User: A tyrosine on a loop stands out at this site on the PRD domain of ManR, a transcriptional regulator from Bacillus subtilis. How does my nanobody meet it?

Target: LENAVLPKVVGHLINRVSELKMMDFHKDQDLINGLNIHLNTVLQRLSYDLSVANPMLNDIKKMYPYLFHLIIDVLEDINQTFDLHIPEEEAAYLTLHFQAAIERMQGS

Starting nanobody: QLQLVESGGGLVQAGGSMRLSCAASGSISGYLMGWHRQAPGKQRELVAAIFSSGTSYDDSVKGRFTISRDNTKNTVYLQMNSLKVEDTAVYYCARYDLLSLKVDYWGQGTQVTVSS

Model: That is target Tyr64, which hydrogen-bonds with the backbone at Phe51 and Gly54 in the binder's CDR2. Binder Leu32, Leu46 and Tyr96 gather around target Met56, while CDR3 leucines reach target Ala92 and Tyr93. Numbering runs sequentially along each chain, without an antibody scheme. Every structure and binding effect here is computed, not measured.

User: Will the target be bound less tightly after p.Ala49Trp and p.Leu101Val?

Model: Yes, less tightly, by prediction. In the baseline, the best design so far, CDR2 Ala49 grazes target Met56 and Met63, and CDR3 Leu101 rests against target Ala92. The variant has no reliable pose. Tryptophan may crowd the methionines, but this round cannot separate the substitutions.

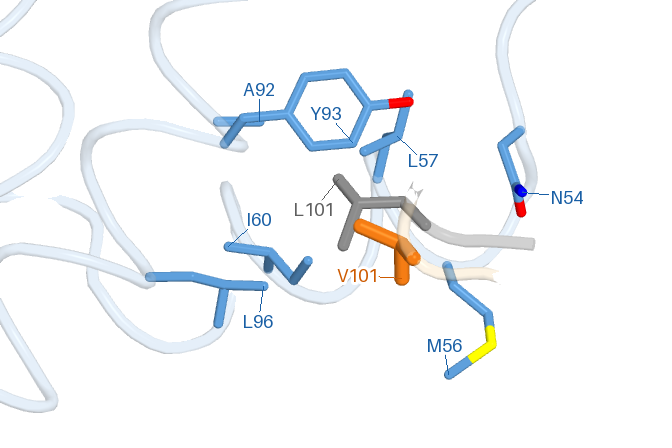
The p.Leu101Val site, with the old side chain gray, the new one orange and target residues including Ala92 and Tyr93 blue. Dashes in these pictures mark polar contacts in a single prediction; the text goes by what most predictions agree on, which may be fewer bonds.

User: Compared with the baseline, does p.Thr55Tyr improve binding?

Model: No, predicted binding is on a par, and the baseline stays. Either side chain at this CDR2 position only brushes target Lys62 and Met63. Elsewhere, hydrogen bonds form to target Glu103 and Tyr93 while binder Leu99 loses its packing against that tyrosine, with no net benefit.

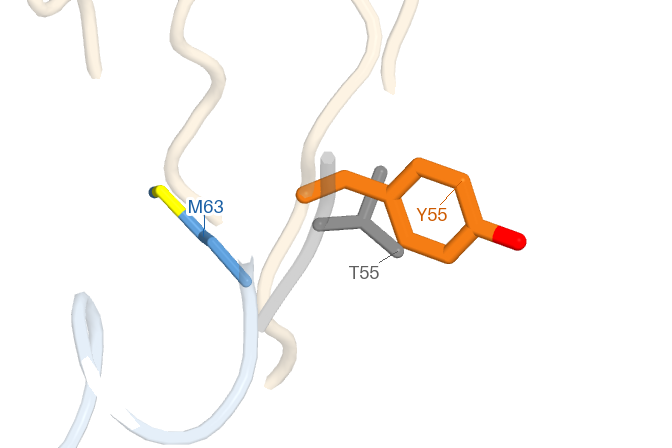
The p.Thr55Tyr site beside target Met63.

User: Say whether p.Phe51Leu with p.Lys102Thr hurts or helps.

Model: The pair hurts predicted binding and is dropped. Binder Phe51 lies against target Tyr64, Leu96 and Gln99, whereas CDR3 Lys102 has no lasting contact. Losing the ring is the likelier cause, though that is an inference: both change together, and the variant cannot be placed with confidence.

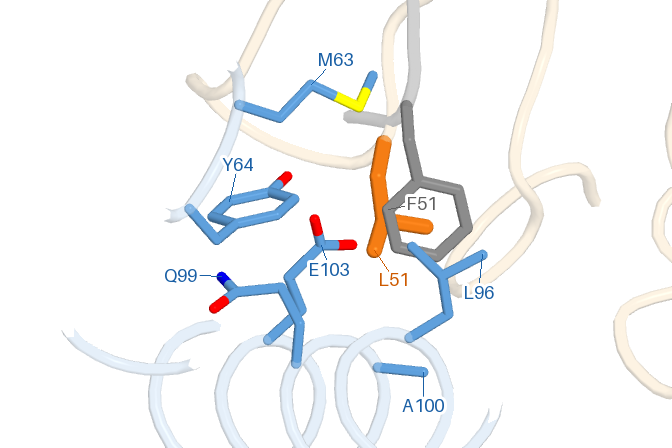
The p.Phe51Leu site among target Tyr64, Leu96 and Gln99.

User: Is p.Ala49Val a favourable change?

Model: No, it is predicted to be strongly unfavourable, so alanine stays. Binder Ala49 scarcely reaches target Met56 and Met63, yet with valine no dependable pose emerges. A branched side chain may disturb the packing at the base of CDR2, so light contact need not mean spare room.

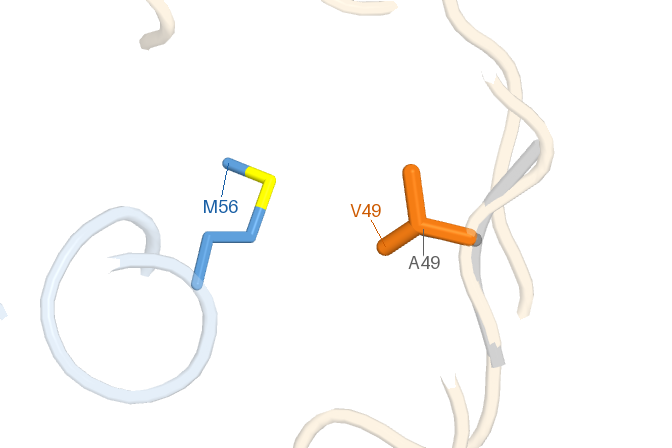
The p.Ala49Val site near target Met56, with the old binder laid onto the new pose.

User: Do p.Ser52His and p.Leu99Phe reduce affinity?

Model: No, computed affinity increases, and this becomes the baseline. In CDR2, the hydrogen bond from Ser52 to target Glu103 gives way to histidine packing against that glutamate. In CDR3, Leu99 leans on target Tyr93, while Phe99 reaches target Ile37 and His97. The rings may cover more surface, but neither earns the credit alone from this round.

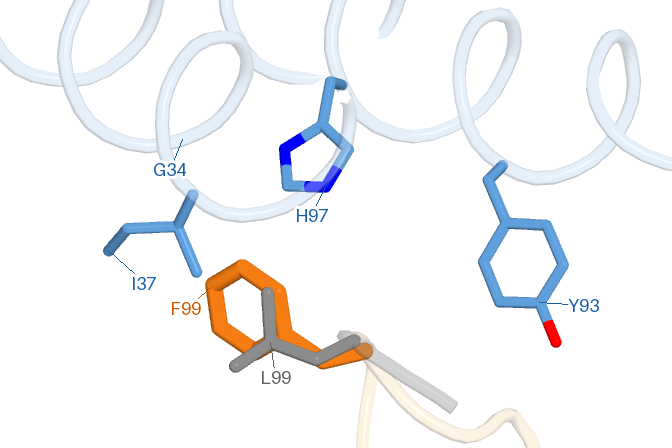
The p.Leu99Phe site with target Gly34, Ile37, Tyr93 and His97.

User: Will the target be held less tightly after p.Ser56Ala?

Model: No, about equally tightly in the prediction, so the baseline keeps serine. Alanine at this CDR2 position loses the hydrogen bond to target Asp59 but still sits against target Asp59, Lys62 and Met63. Binder Leu46 and Leu101 gain contact with target Asp59 and Ile60, respectively. Either the hydroxyl matters little or that packing compensates.

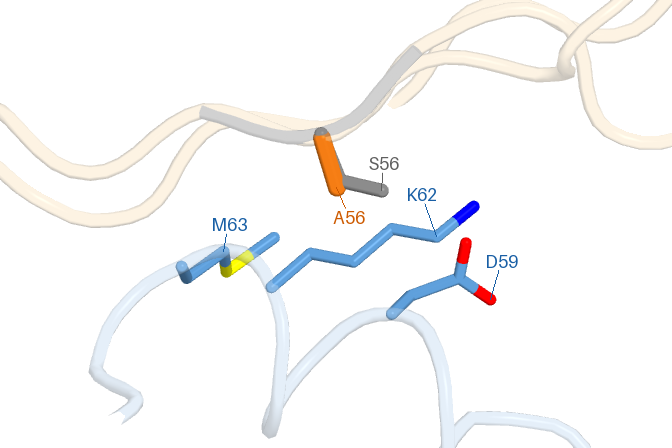
The p.Ser56Ala site with target Asp59, Lys62 and Met63.

User: Does the p.Leu98Lys version bind better than the baseline?

Model: No, modelled binding declines, and lysine is not kept. CDR3 Leu98 skims target Tyr93, Leu96 and His97, whereas lysine finds no steady partner. Packing also disappears between binder Phe51 and target Tyr64, and between binder Phe99 and target His97. A positive charge may suit this partly nonpolar edge poorly.

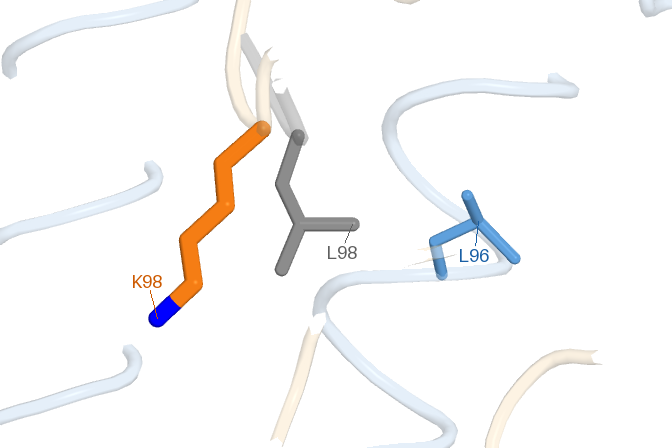
The p.Leu98Lys site beside target Leu96.

User: Does p.Leu98Met hurt or help?

Model: It helps slightly in the prediction and joins the baseline. Methionine only grazes target Tyr93 and Leu96, and both it and binder Phe99 lack the earlier contact with target His97. The contacts do not explain the gain, though a flexible, uncharged chain may settle more easily here.

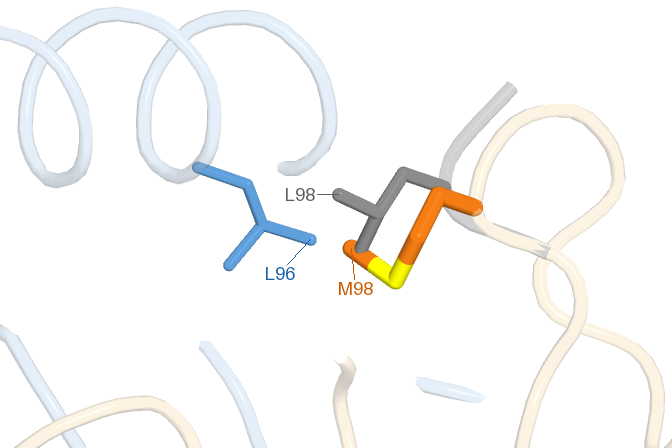
The p.Leu98Met site beside target Leu96.

User: Is p.Ser56Glu with p.Leu101Tyr favourable?

Model: No, the pair is predicted to be very unfavourable and is discarded. In the baseline, binder Ser56 hydrogen-bonds to target Asp59, and binder Leu101 nestles among target Met56, Tyr93 and Leu96. The variant has no trustworthy pose. Glutamate could repel the aspartate, tyrosine could overfill the leucine's space, or both.

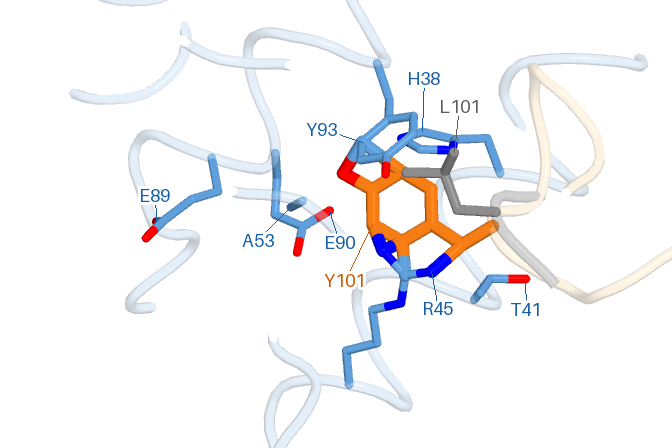
The p.Leu101Tyr site with target His38, Glu89, Glu90 and Tyr93, the old binder laid onto the new pose.

User: Do p.Ser53His and p.Phe99Trp lower affinity?

Model: No, expected affinity seems steady, and the baseline stands. CDR2 Ser53 lightly touches target Tyr64 and Glu103, while His53 makes a backbone hydrogen bond to that tyrosine. Binder Trp99 trades the backbone bond between Phe99 and target Tyr93 for packing against target Gly34 and Tyr93. Binder Met98 also engages target Leu96 and His97, so extra contacts need not mean improvement.

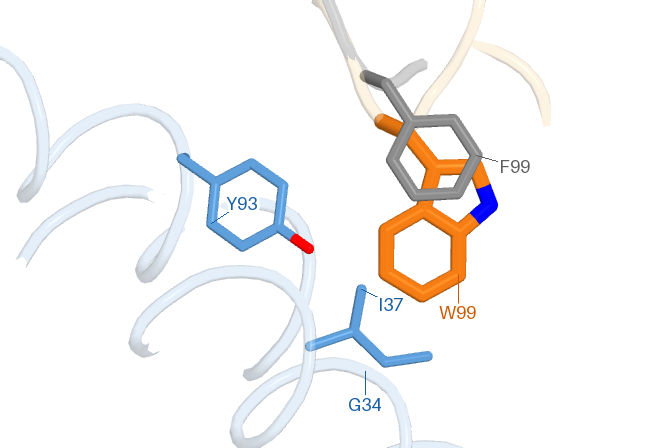
The p.Phe99Trp site with target Gly34, Ile37 and Tyr93.

User: Will binding be looser after p.Phe51Gln?

Model: Yes, far looser by prediction, so phenylalanine stays. Its ring presses on target Leu96 and Gln99. Glutamine hydrogen-bonds to target Tyr64 and the Leu96 backbone but loses the Gln99 packing. Although neighbouring CDR2 residues gain contacts, binder Ser56 and Tyr57 let go of target Lys62. Polar bonds apparently cannot replace the broad aromatic surface, perhaps because they must compete with water.

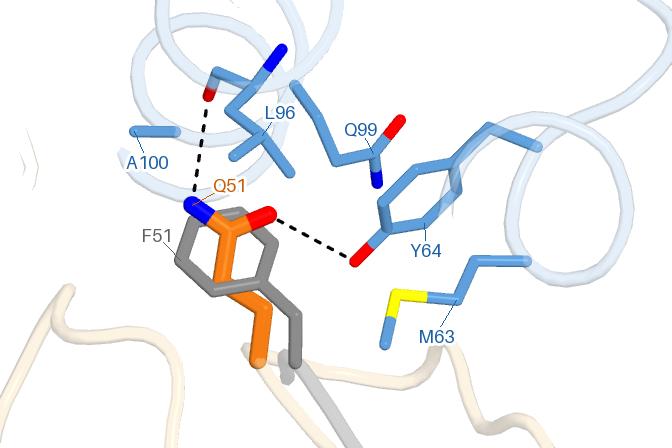
The p.Phe51Gln site among target Tyr64, Leu96 and Gln99.

User: Against the baseline, do p.Met98Leu and p.Phe99Leu improve binding?

Model: No, predicted binding declines, and neither is kept. Binder residue 98 stays at the fringe, while Leu99 meets target Ile37 without the backbone bond to target Tyr93. Binder Leu101 also slips off target Leu96. CDR3 may sit less well, though each substitution's share is uncertain.

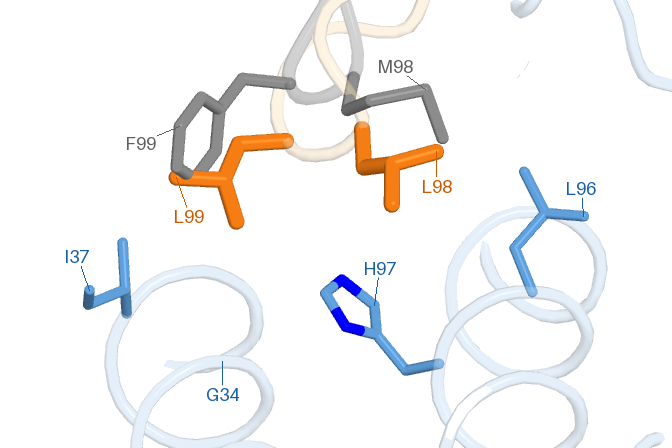
The p.Met98Leu and p.Phe99Leu sites with target Gly34, Ile37, Leu96 and His97.

User: Say whether p.His52Ser hurts or helps.

Model: It hurts modelled binding, so histidine remains. Serine regains its hydrogen bond to target Glu103 in place of the ring's packing. CDR3 picks up contacts with target His38, Thr41 and Leu96, but CDR2 releases target Lys62 and binder Leu101 leaves target Tyr93. This reversal isolates binder His52 as a contributor, perhaps through how it seats CDR2.

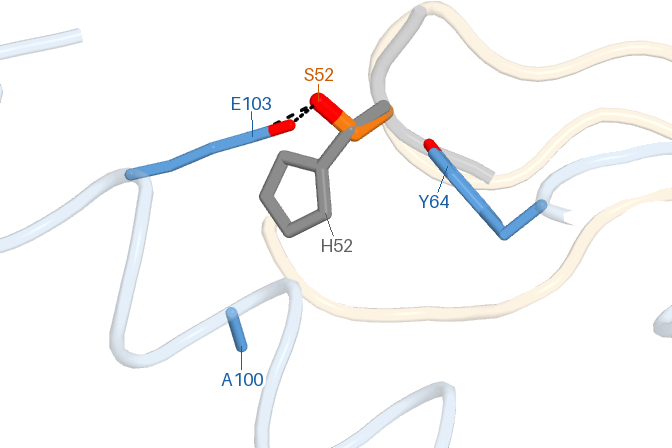
The p.His52Ser site with target Tyr64, Ala100 and Glu103.

User: Is p.Phe99Glu favourable for binding?

Model: Yes, slightly favourable in the prediction, and it enters the baseline. Binder Glu99 keeps the backbone hydrogen bond to target Tyr93 and adds a hydrogen bond to target His38. A carboxylate is a good acceptor for histidine, which plausibly makes up for losing the ring.

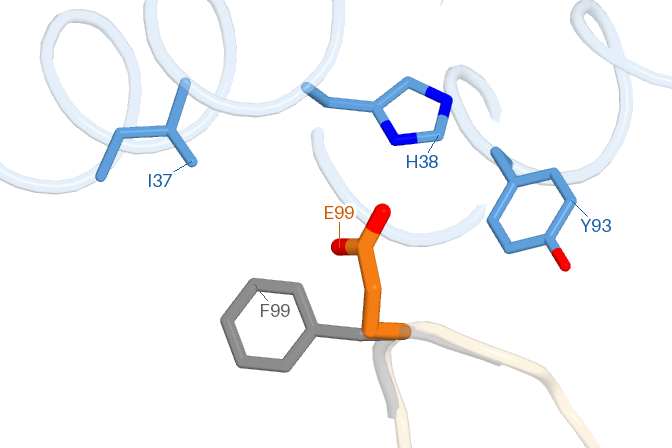
The p.Phe99Glu site with target Ile37, His38 and Tyr93.

User: Which design comes out best overall?

Model: The one carrying p.Ser52His, p.Leu98Met and p.Leu99Glu. It is predicted to bind far better than the start, with a confidently modelled interface.

Final nanobody: QLQLVESGGGLVQAGGSMRLSCAASGSISGYLMGWHRQAPGKQRELVAAIFHSGTSYDDSVKGRFTISRDNTKNTVYLQMNSLKVEDTAVYYCARYDMESLKVDYWGQGTQVTVSS

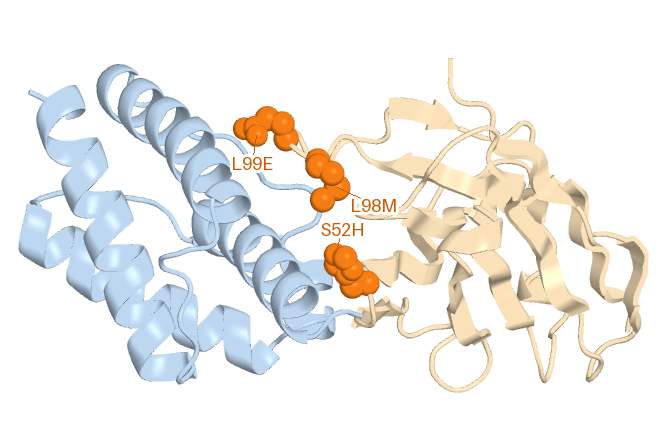
The whole final complex, with the target pale blue, the binder pale orange and side chains that differ from the start as orange spheres.

User: What does this target want from a binder?

Model: In CDR2, the predictions favour aromatic Phe51 against target Leu96 and Gln99, His52 against target Glu103, and backbone hydrogen bonds to target Tyr64 and Lys62. Small residues suit binder positions 49 and 56: alanine at the first, serine or alanine at the second.

Binder Leu32, Leu46, Tyr96 and Leu101 give target Met56 a hydrophobic cover, though none is varied alone. In CDR3, methionine has a slight edge at 98, as does glutamate at 99, where it reaches target His38 and where aromatic rings also serve.

The predictions disfavour valine at binder position 49, glutamine at 51, serine at 52 and lysine at 98. Tryptophan at 49, leucine at 51, glutamate at 56 and resizing Leu101 also look risky, although that evidence comes only from paired substitutions.